# Changing a nanobody against an XRE family regulator

The target was an XRE family transcriptional regulator from Desulfuromonas, possibly a single domain of it.

Target sequence: MSNEKSRRDIGLRLKEARNTLAMTQTAFSEPLGVRQSHISGIEKGEREPSDTLILLMEYHYGISRTWIKHGEGSMLLDKKHDDINLPQEQQRLLNAYSVAEDSIKYAALTMLENSAEKSQSAKKHK

Starting nanobody, numbered sequentially along the chain: QVQLQESGGGLVQPGGSLRLSCAASGLISNVRVTSWYRQAPGKERELVATTLSTRDVRQYADSVKGRFTISRDNAKNTVSLQMNSLKPEDTAVYYCNLKEFVGSSIYDYWGQGTQVTVSS

Modelled complex:
């Protein structure tokens, strides 16, 4: 099954990027609004990062979505302006996120991540 | 070929302040991660602070949060560390580290270090 290998490869790339940024899992998780244990689980390949989390990693840290998902291109984007060609829905998400209060950011991300985990678990049980 | 020049170290009393600076001379074209590390005698080198060139991200070791501030001038390729409320435990040689991205390769550059001594 390619999903397990894909999760492991994504997790290894996430760990590599985080270490390149010289960040602990705790420090890395805080601006993203997720717990340290969530980052740890992704790095171990136990869960898949949501598209939203991947987008926020690109927004906050400049970690390339293409590199995280597929191992292609550079680990980090060159400039902030590389973000401007996002689909309209994703751009609306980032715009709203950028002006939200920190408590709202955390709540929204938690809701999305919990929903993604539930969907992934349901697929595995089938 | 690439040389990093740290400055601003010295002797200061507890509670005092220092500002460290790091400037690159030579050819560095694509620095994306900049960090300060420190090493006390007999200890391993430890991370103090990190900042990114393309995002407004600053990260600090727990032992210095609220007291130290890293800043970067992207136009001049310089980075600074403002150190306030210094404690004897902050005594160390402080090193600047730059990570240059060239294609898919990442190259680390280190300064020679600047001594910070906090003593009454």
């Amino acid at each position: 099954m390619s999903n397990e290998k894909s999760r492991r490869d994504i997790g290894l790339r996430l760990k590599e990027a985080r270490n390149t940024l010289a960040m602990t899992q705790t420090a890395f998780s805080e601006p993203l609004g997720v717990r340290q244990s969530h980052i740890s689980g992704i790095e171990k390949g136990e869960r898949e990062p949501s598209d939203t989390l991947i987008l926020l990693m690109e927004y906050h840290y400049g970690i390339s979505r293409t590199w995280i998902k597929h191992g292609e291109g550079s680990m980090l984007l060159d400039k902030k302006h590389d973000d401007i060609n996002l689909p309209q829905e994703q751009q609306r998400l980032l715009n709203a996120y950028s002006v939200a209060e920190d408590s709202i950011k955390y709540a929204a991300l938690t809701m999305l991540e919990n929903s993604a985990e539930k969907s992934q678990s349901a697929k595995k049980h089938k | 070929q690439v040389q990093l020049q740290e400055s601003g170290g010295g002797l200061v009393q507890p509670g005092g302040s220092l500002r460290l600076s790091c400037a690159a001379s030579g050819l560095i074209s694509n620095v994306r991660v900049t960090s300060w590390y420190r090493q006390a005698p007999g200890k391993e080198r430890e991370l103090v602070a990190t900042t990114l060139s393309t995002r407004d991200v600053r990260q600090y070791a727990d032992s210095v949060k609220g007291r130290f501030t890293i800043s970067r001038d992207n136009a001049k390729n310089t980075v600074s560390l403002q150190m306030n409320s210094l404690k004897p435990e902050d005594t160390a040689v402080y090193y600047c580290n730059l990570k240059e991205f060239v294609g898919s390769s990442i190259y680390d550059y280190w300064g020679q270090g600047t001594q910070v001594t906090v003593s009454s």

Every structure and binding effect described here was a computational prediction, not a measurement.

## Step 1: Arg55Ser and Asp56Arg

Both changes fell in the nanobody's CDR2. Arg55 had hydrogen-bonded to the backbone of target Glu58 and Tyr59 and lain against His60, Tyr61, Gly62 and Lys80, while Asp56 had no steady contact. The pair was predicted to bind worse than the starting design. Neither new residue held on to the target, the pose shifted, and nanobody Ile106 left target Met75. Losing Arg55 was the likely cause, though the changes were not tested separately.

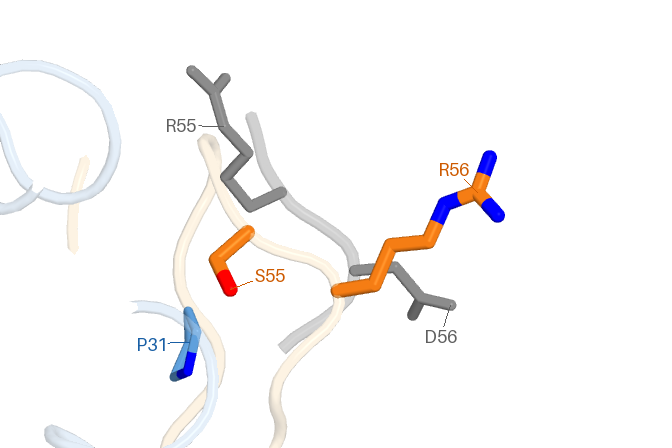
Arg55Ser and Asp56Arg near target Pro31, with the old binder laid onto the new pose, old side chains in gray, new ones in orange and target residues in blue. Only one of the repeated predictions is pictured each time, with dashes for its possible hydrogen bonds; the discussion ignores those that don't recur across predictions.

## Step 2: Arg55Trp

This step put a large aromatic ring in place of the arginine that reached the target's Glu58 and Tyr59 backbone. Predicted binding was worse. Tryptophan kept the hydrogen bond to Tyr59 and touched Tyr61, Gly62, Leu77, Lys79 and Lys80, but lost Glu58 and His60. Bulk apparently could not replace a flexible side chain able to donate several hydrogen bonds.

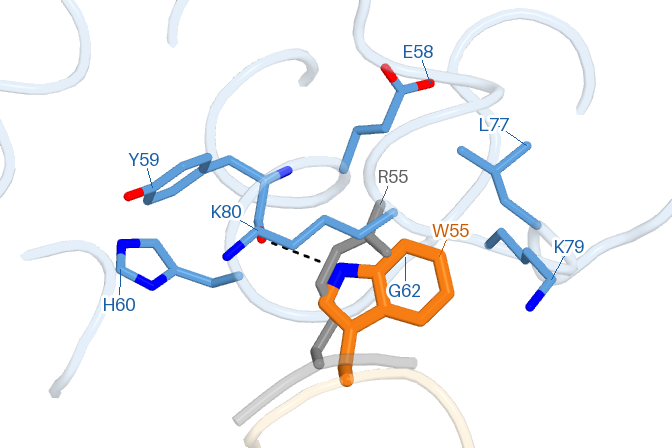
Arg55Trp with target Glu58, Tyr59, His60, Gly62, Leu77, Lys79 and Lys80.

## Step 3: Arg32Tyr

In CDR1, Arg32 had formed a salt bridge with target Asp78, hydrogen-bonded to Ser74 and the Leu76 backbone, and rested against Leu76. With tyrosine there, the nanobody was predicted to bind worse. The ring met Leu21 and Leu76 and bonded to the Tyr61 backbone, but arginine's polar links were gone. Nanobody Leu52, Arg55 and Ile106 also lost their contacts with target Leu21, Glu58 and Met75, respectively, so the ring may have unsettled the surrounding interface.

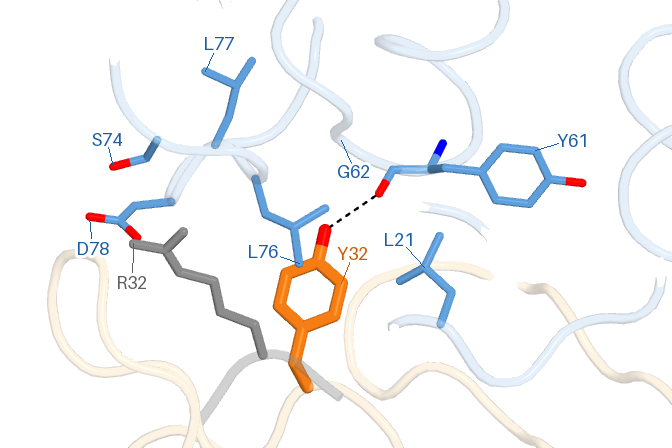
Arg32Tyr with target Leu21, Tyr61, Gly62, Ser74, Leu76, Leu77 and Asp78.

## Step 4: Val33His

Val33, also in CDR1, had sat against target Leu21. The histidine variant was predicted to bind far worse. It could not be placed reliably on the target, so there were no new contacts to interpret. A larger, polar ring plausibly suited this spot less well than a compact hydrophobic side chain.

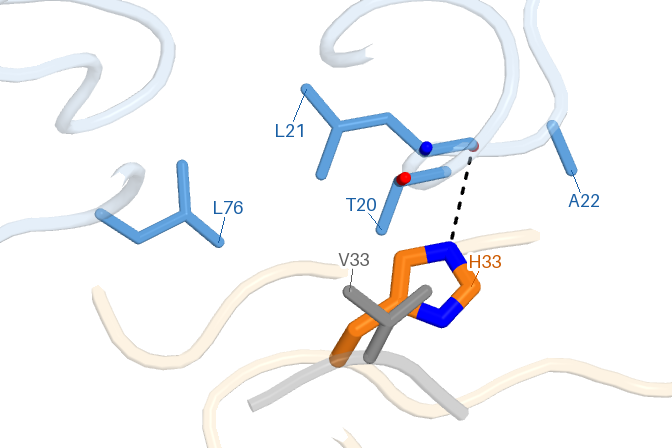
Val33His with target Thr20, Leu21, Ala22 and Leu76.

## Step 5: Gln59His

Gln59 in CDR2 had leaned on target Met23. Histidine was predicted to bind better, and this variant replaced the starting design as the current lead. His59 touched the same methionine, while nanobody Phe101 lost contact with target Thr20. The contacts did not explain the gain, although a flat ring may have fitted the methionine more snugly.

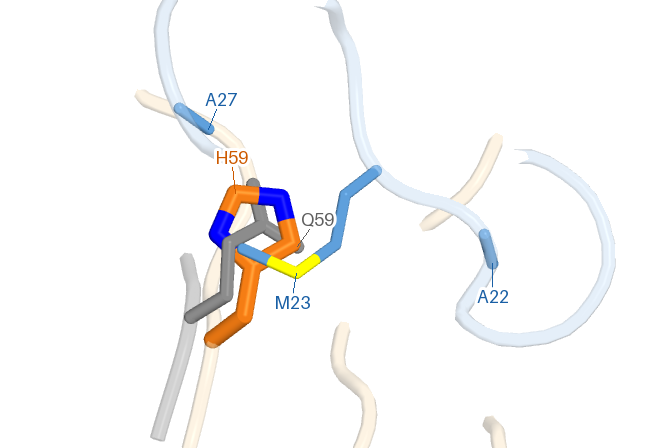
Gln59His with target Ala22, Met23 and Ala27.

## Step 6: Arg55His

In the current lead, Arg55 bonded to the backbone of target Glu58, Tyr59 and Lys79 and lay along His60, Tyr61 and Gly62. Changing it to histidine made predicted binding far worse. The ring still touched that stretch, plus Lys80, but kept only the Glu58 hydrogen bond, and nanobody Thr54 came away from target Asp78. Like serine and tryptophan, histidine probably lacked the reach and donor groups to tie these backbone segments together.

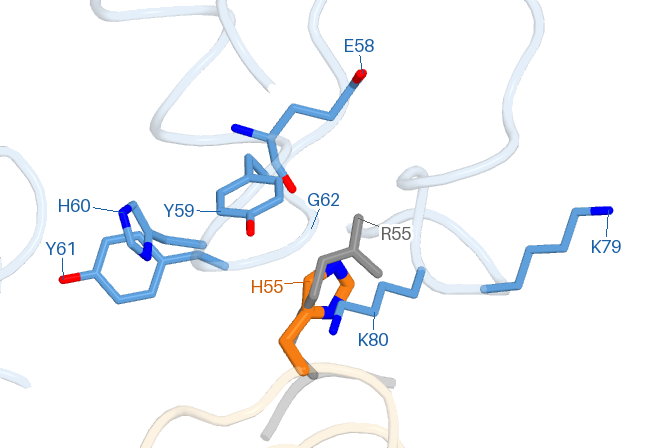
Arg55His with target Glu58, Tyr59, His60, Tyr61, Gly62, Lys79 and Lys80.

## Step 7: Ile106Asn

Ile106 in CDR3 had made a hydrophobic contact with target Met75. The asparagine version was predicted to bind worse than the current lead. Asn106 found no lasting partner, likely because a short polar amide offered the methionine little nonpolar surface.

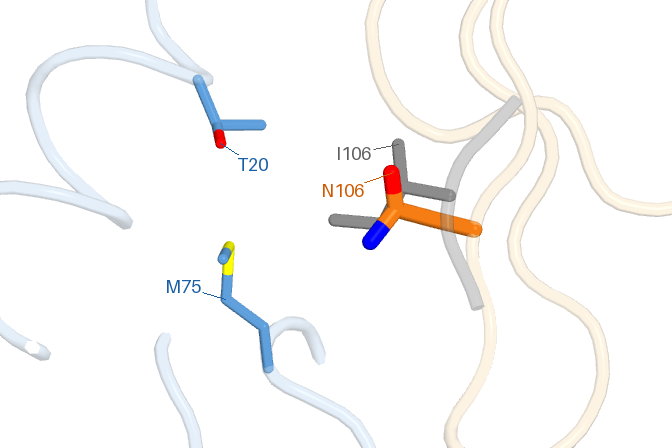
Ile106Asn with target Thr20 and Met75.

## Step 8: His59Val

Here valine replaced the nanobody histidine beside target Met23. The prediction was for far worse binding. Val59 still touched Met23, and nanobody Thr50 gained a contact with target Ala22, so the contacts gave no clear reason. Hydrophobicity alone seemed insufficient, and a short, branched side chain may have covered the methionine poorly.

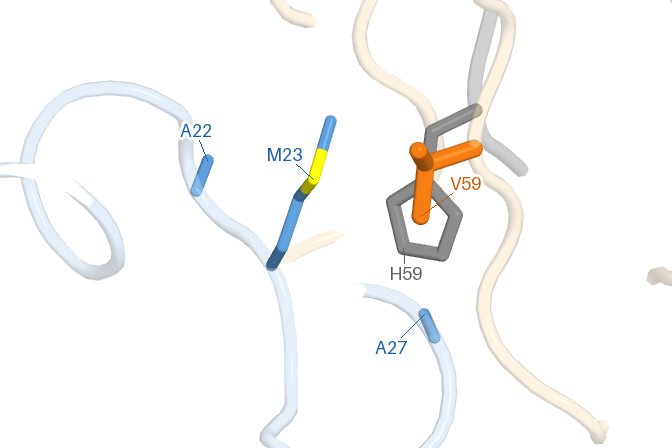
His59Val with target Ala22, Met23 and Ala27.

## Step 9: Val33Thr

This change kept the shape of the valine against target Leu21 but exchanged a methyl for a hydroxyl. The variant was predicted to bind far worse, and no dependable pose emerged. Since the two side chains are nearly the same size, the result suggested that this position tolerated polarity badly.

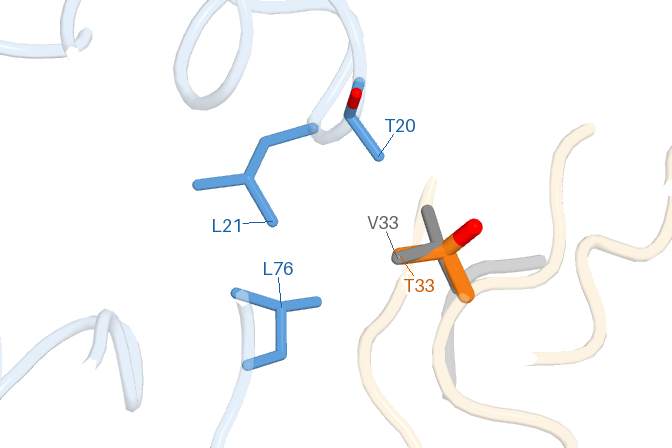
Val33Thr with target Thr20, Leu21 and Leu76.

## Step 10: Thr54Asn and His59Gln

In CDR2, Thr54 had rested against target Asp78 and His59 against Met23. Together, the changes were predicted to bind far worse. Asn54 hydrogen-bonded to the Asp78 backbone, and Gln59 touched Met23 and Ala27. Elsewhere, nanobody Phe101 regained target Thr20 and Arg55 lost Gly62. Undoing step 5 probably accounted for some of the drop, but asparagine's share could not be isolated.

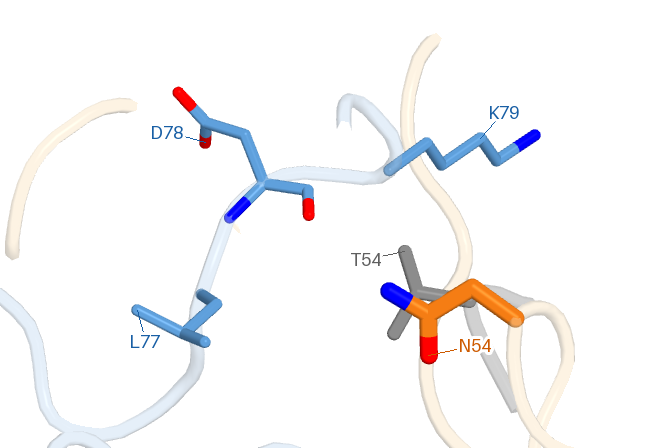
Thr54Asn with target Leu77, Asp78 and Lys79.

## Step 11: Thr54Val

Valine took the place of the similarly shaped threonine next to target Asp78. Predicted binding stayed about the same, and the current lead kept Thr54. Val54 made the same contact, which suggested that the hydroxyl contributed little.

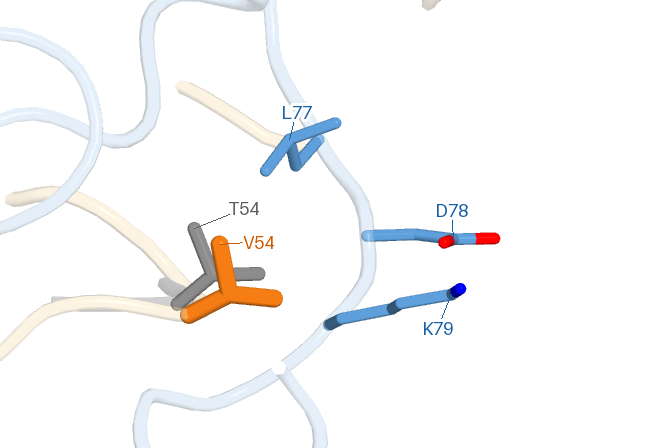
Thr54Val with target Leu77, Asp78 and Lys79.

## Step 12: Arg32Tyr and Leu52Met

Arg32 still held its salt bridge to target Asp78 and its hydrogen bonds to Ser74 and Leu76, while Leu52 in CDR2 sat against Leu21 and Tyr61. The double variant was predicted to bind better and became the current lead. Met52 kept both of leucine's partners and also reached Leu76, whereas Tyr32 had no steady contact. Nanobody Val31 moved against target Leu76 and Asp78, Phe101 regained Thr20, and Ile106 lost Met75.

Methionine and Val31 may have taken over the surface that arginine vacated. Arg32Tyr alone had fared worse in step 3, but Leu52Met was never tried alone, so the credit belonged to the pair.

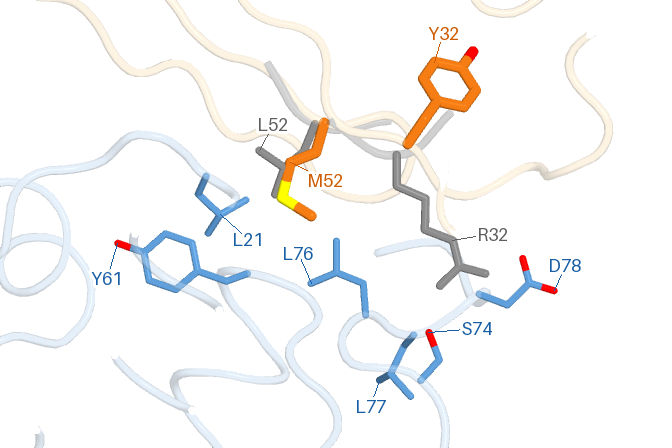
Leu52Met and Arg32Tyr with target Leu21, Tyr61, Ser74, Leu76, Leu77 and Asp78.

## Step 13: Phe101Tyr

Phe101 in CDR3 had lain against target Thr20, Met75 and Leu76. Adding a hydroxyl to its ring gave worse predicted binding. Tyr101 retained those contacts and even hydrogen-bonded to Thr20, so the loss had no obvious source. The new bond may not have repaid the cost of fitting a longer side chain into the site.

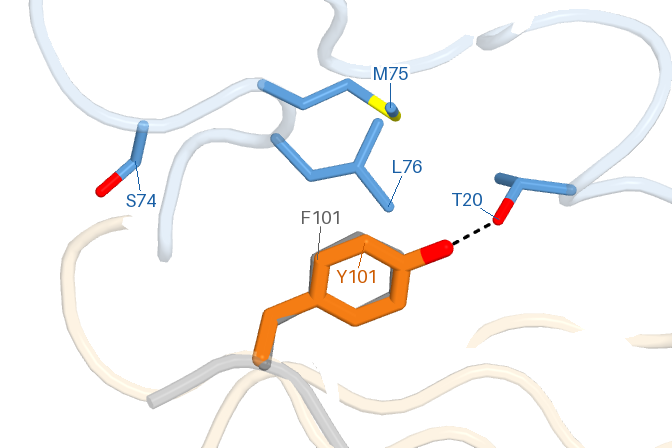
Phe101Tyr with target Thr20, Ser74, Met75 and Leu76.

## Step 14: Asn30Val

Asn30 in CDR1 had only grazed target Asp78. With valine, the design was predicted to bind worse. Val30 was just as marginal at the interface, so contacts did not account for the result. An effect on the shape of CDR1 was one possibility.

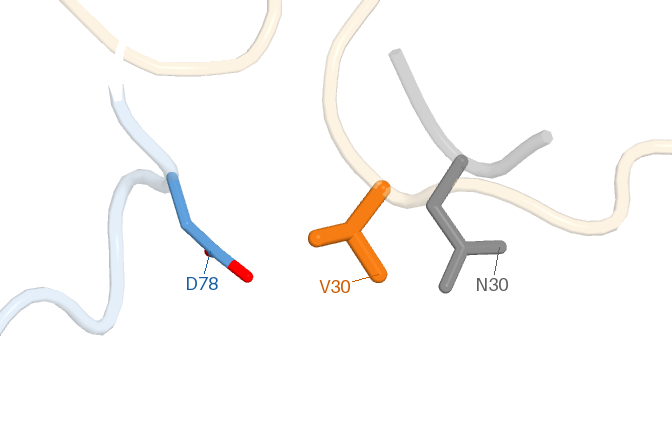
Asn30Val with target Asp78.

## Step 15: Phe101Asn

This step swapped the nanobody ring against target Thr20, Met75 and Leu76 for a small amide. The variant was predicted to bind better and took over as the current lead. Asn101 hydrogen-bonded to the backbone of Met75 and Leu76. Nanobody Val31, Val33 and Thr54 also gained contacts with target Leu77, Thr20 and Lys79, respectively. The amide probably satisfied exposed backbone groups that neither aromatic ring had bonded to, and its smaller size may have let the nanobody settle closer.

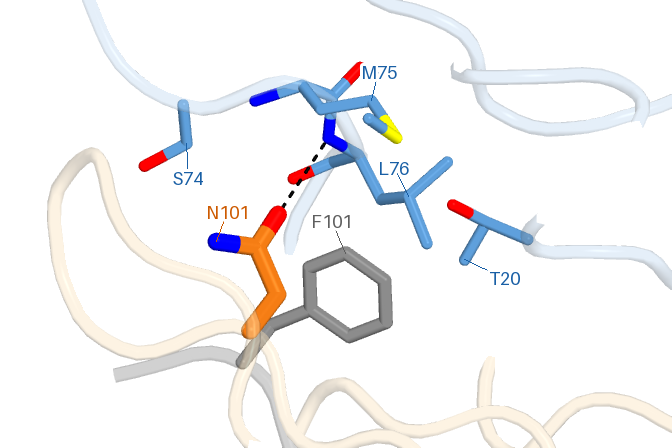
Phe101Asn with target Thr20, Ser74, Met75 and Leu76.

## Step 16: Val33Met

Nanobody Val33 now touched both Thr20 and Leu21 of the target. Methionine there was predicted to bind far worse, with no trustworthy pose. Alongside histidine and threonine, this suggested that the site needed a side chain that was both small and nonpolar.

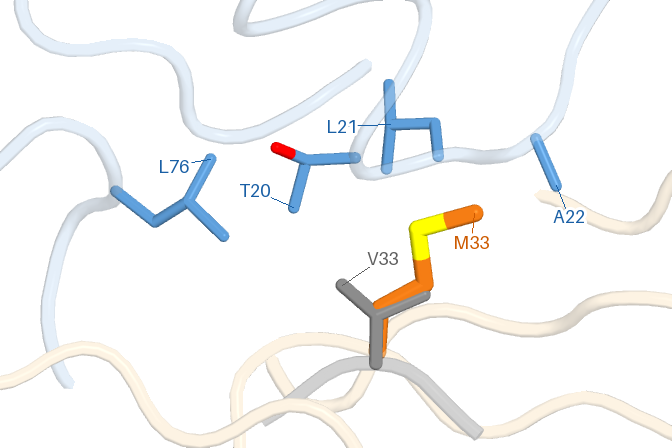
Val33Met with target Thr20, Leu21, Ala22 and Leu76, the variant laid onto the earlier design's pose.

## The final design and what the target wanted

The best design came from step 15 and carried Arg32Tyr, Leu52Met, Gln59His and Phe101Asn. It was predicted to bind far better than the start, with a confidently modelled interface.

Final sequence: QVQLQESGGGLVQPGGSLRLSCAASGLISNVYVTSWYRQAPGKERELVATTMSTRDVRHYADSVKGRFTISRDNAKNTVSLQMNSLKPEDTAVYYCNLKENVGSSIYDYWGQGTQVTVSS

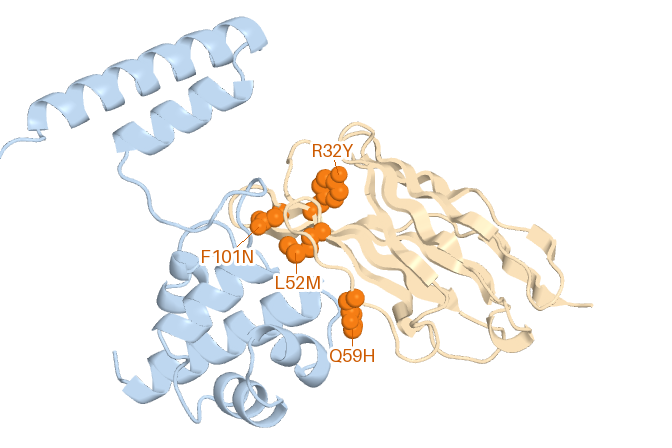
The whole final complex, with the target in pale blue, the binder in pale orange and side chains that differ from the start as orange spheres.

The predictions favored close, mostly nonpolar packing around target Thr20, Leu21, Met23 and Tyr61. On the nanobody, that meant valine at 33, histidine at 59, and methionine at 52 when paired with Tyr32. Leu47, Thr50, Val57 and Lys99 also contacted this region, including Ala22, but were never varied.

They also favored hydrogen bonds to the target's backbone, from Arg55 to Glu58, Tyr59 and Lys79, and from Asn101 to Met75 and Leu76. Along that same target loop, nanobody Gly103 bonded to Ser74, Val31 covered Leu76 through Asp78, and Ile106 was back against Met75, where it was preferred to asparagine. Position 54 accepted threonine or valine.

The predictions argued against larger or polar residues at nanobody position 33, replacing Arg55, valine at 30 or 59, tyrosine at 101, and Arg32Tyr on its own. An added hydrogen bond was no guarantee of better predicted binding, and the salt bridge to target Asp78 was dispensable in a design where other residues covered that surface.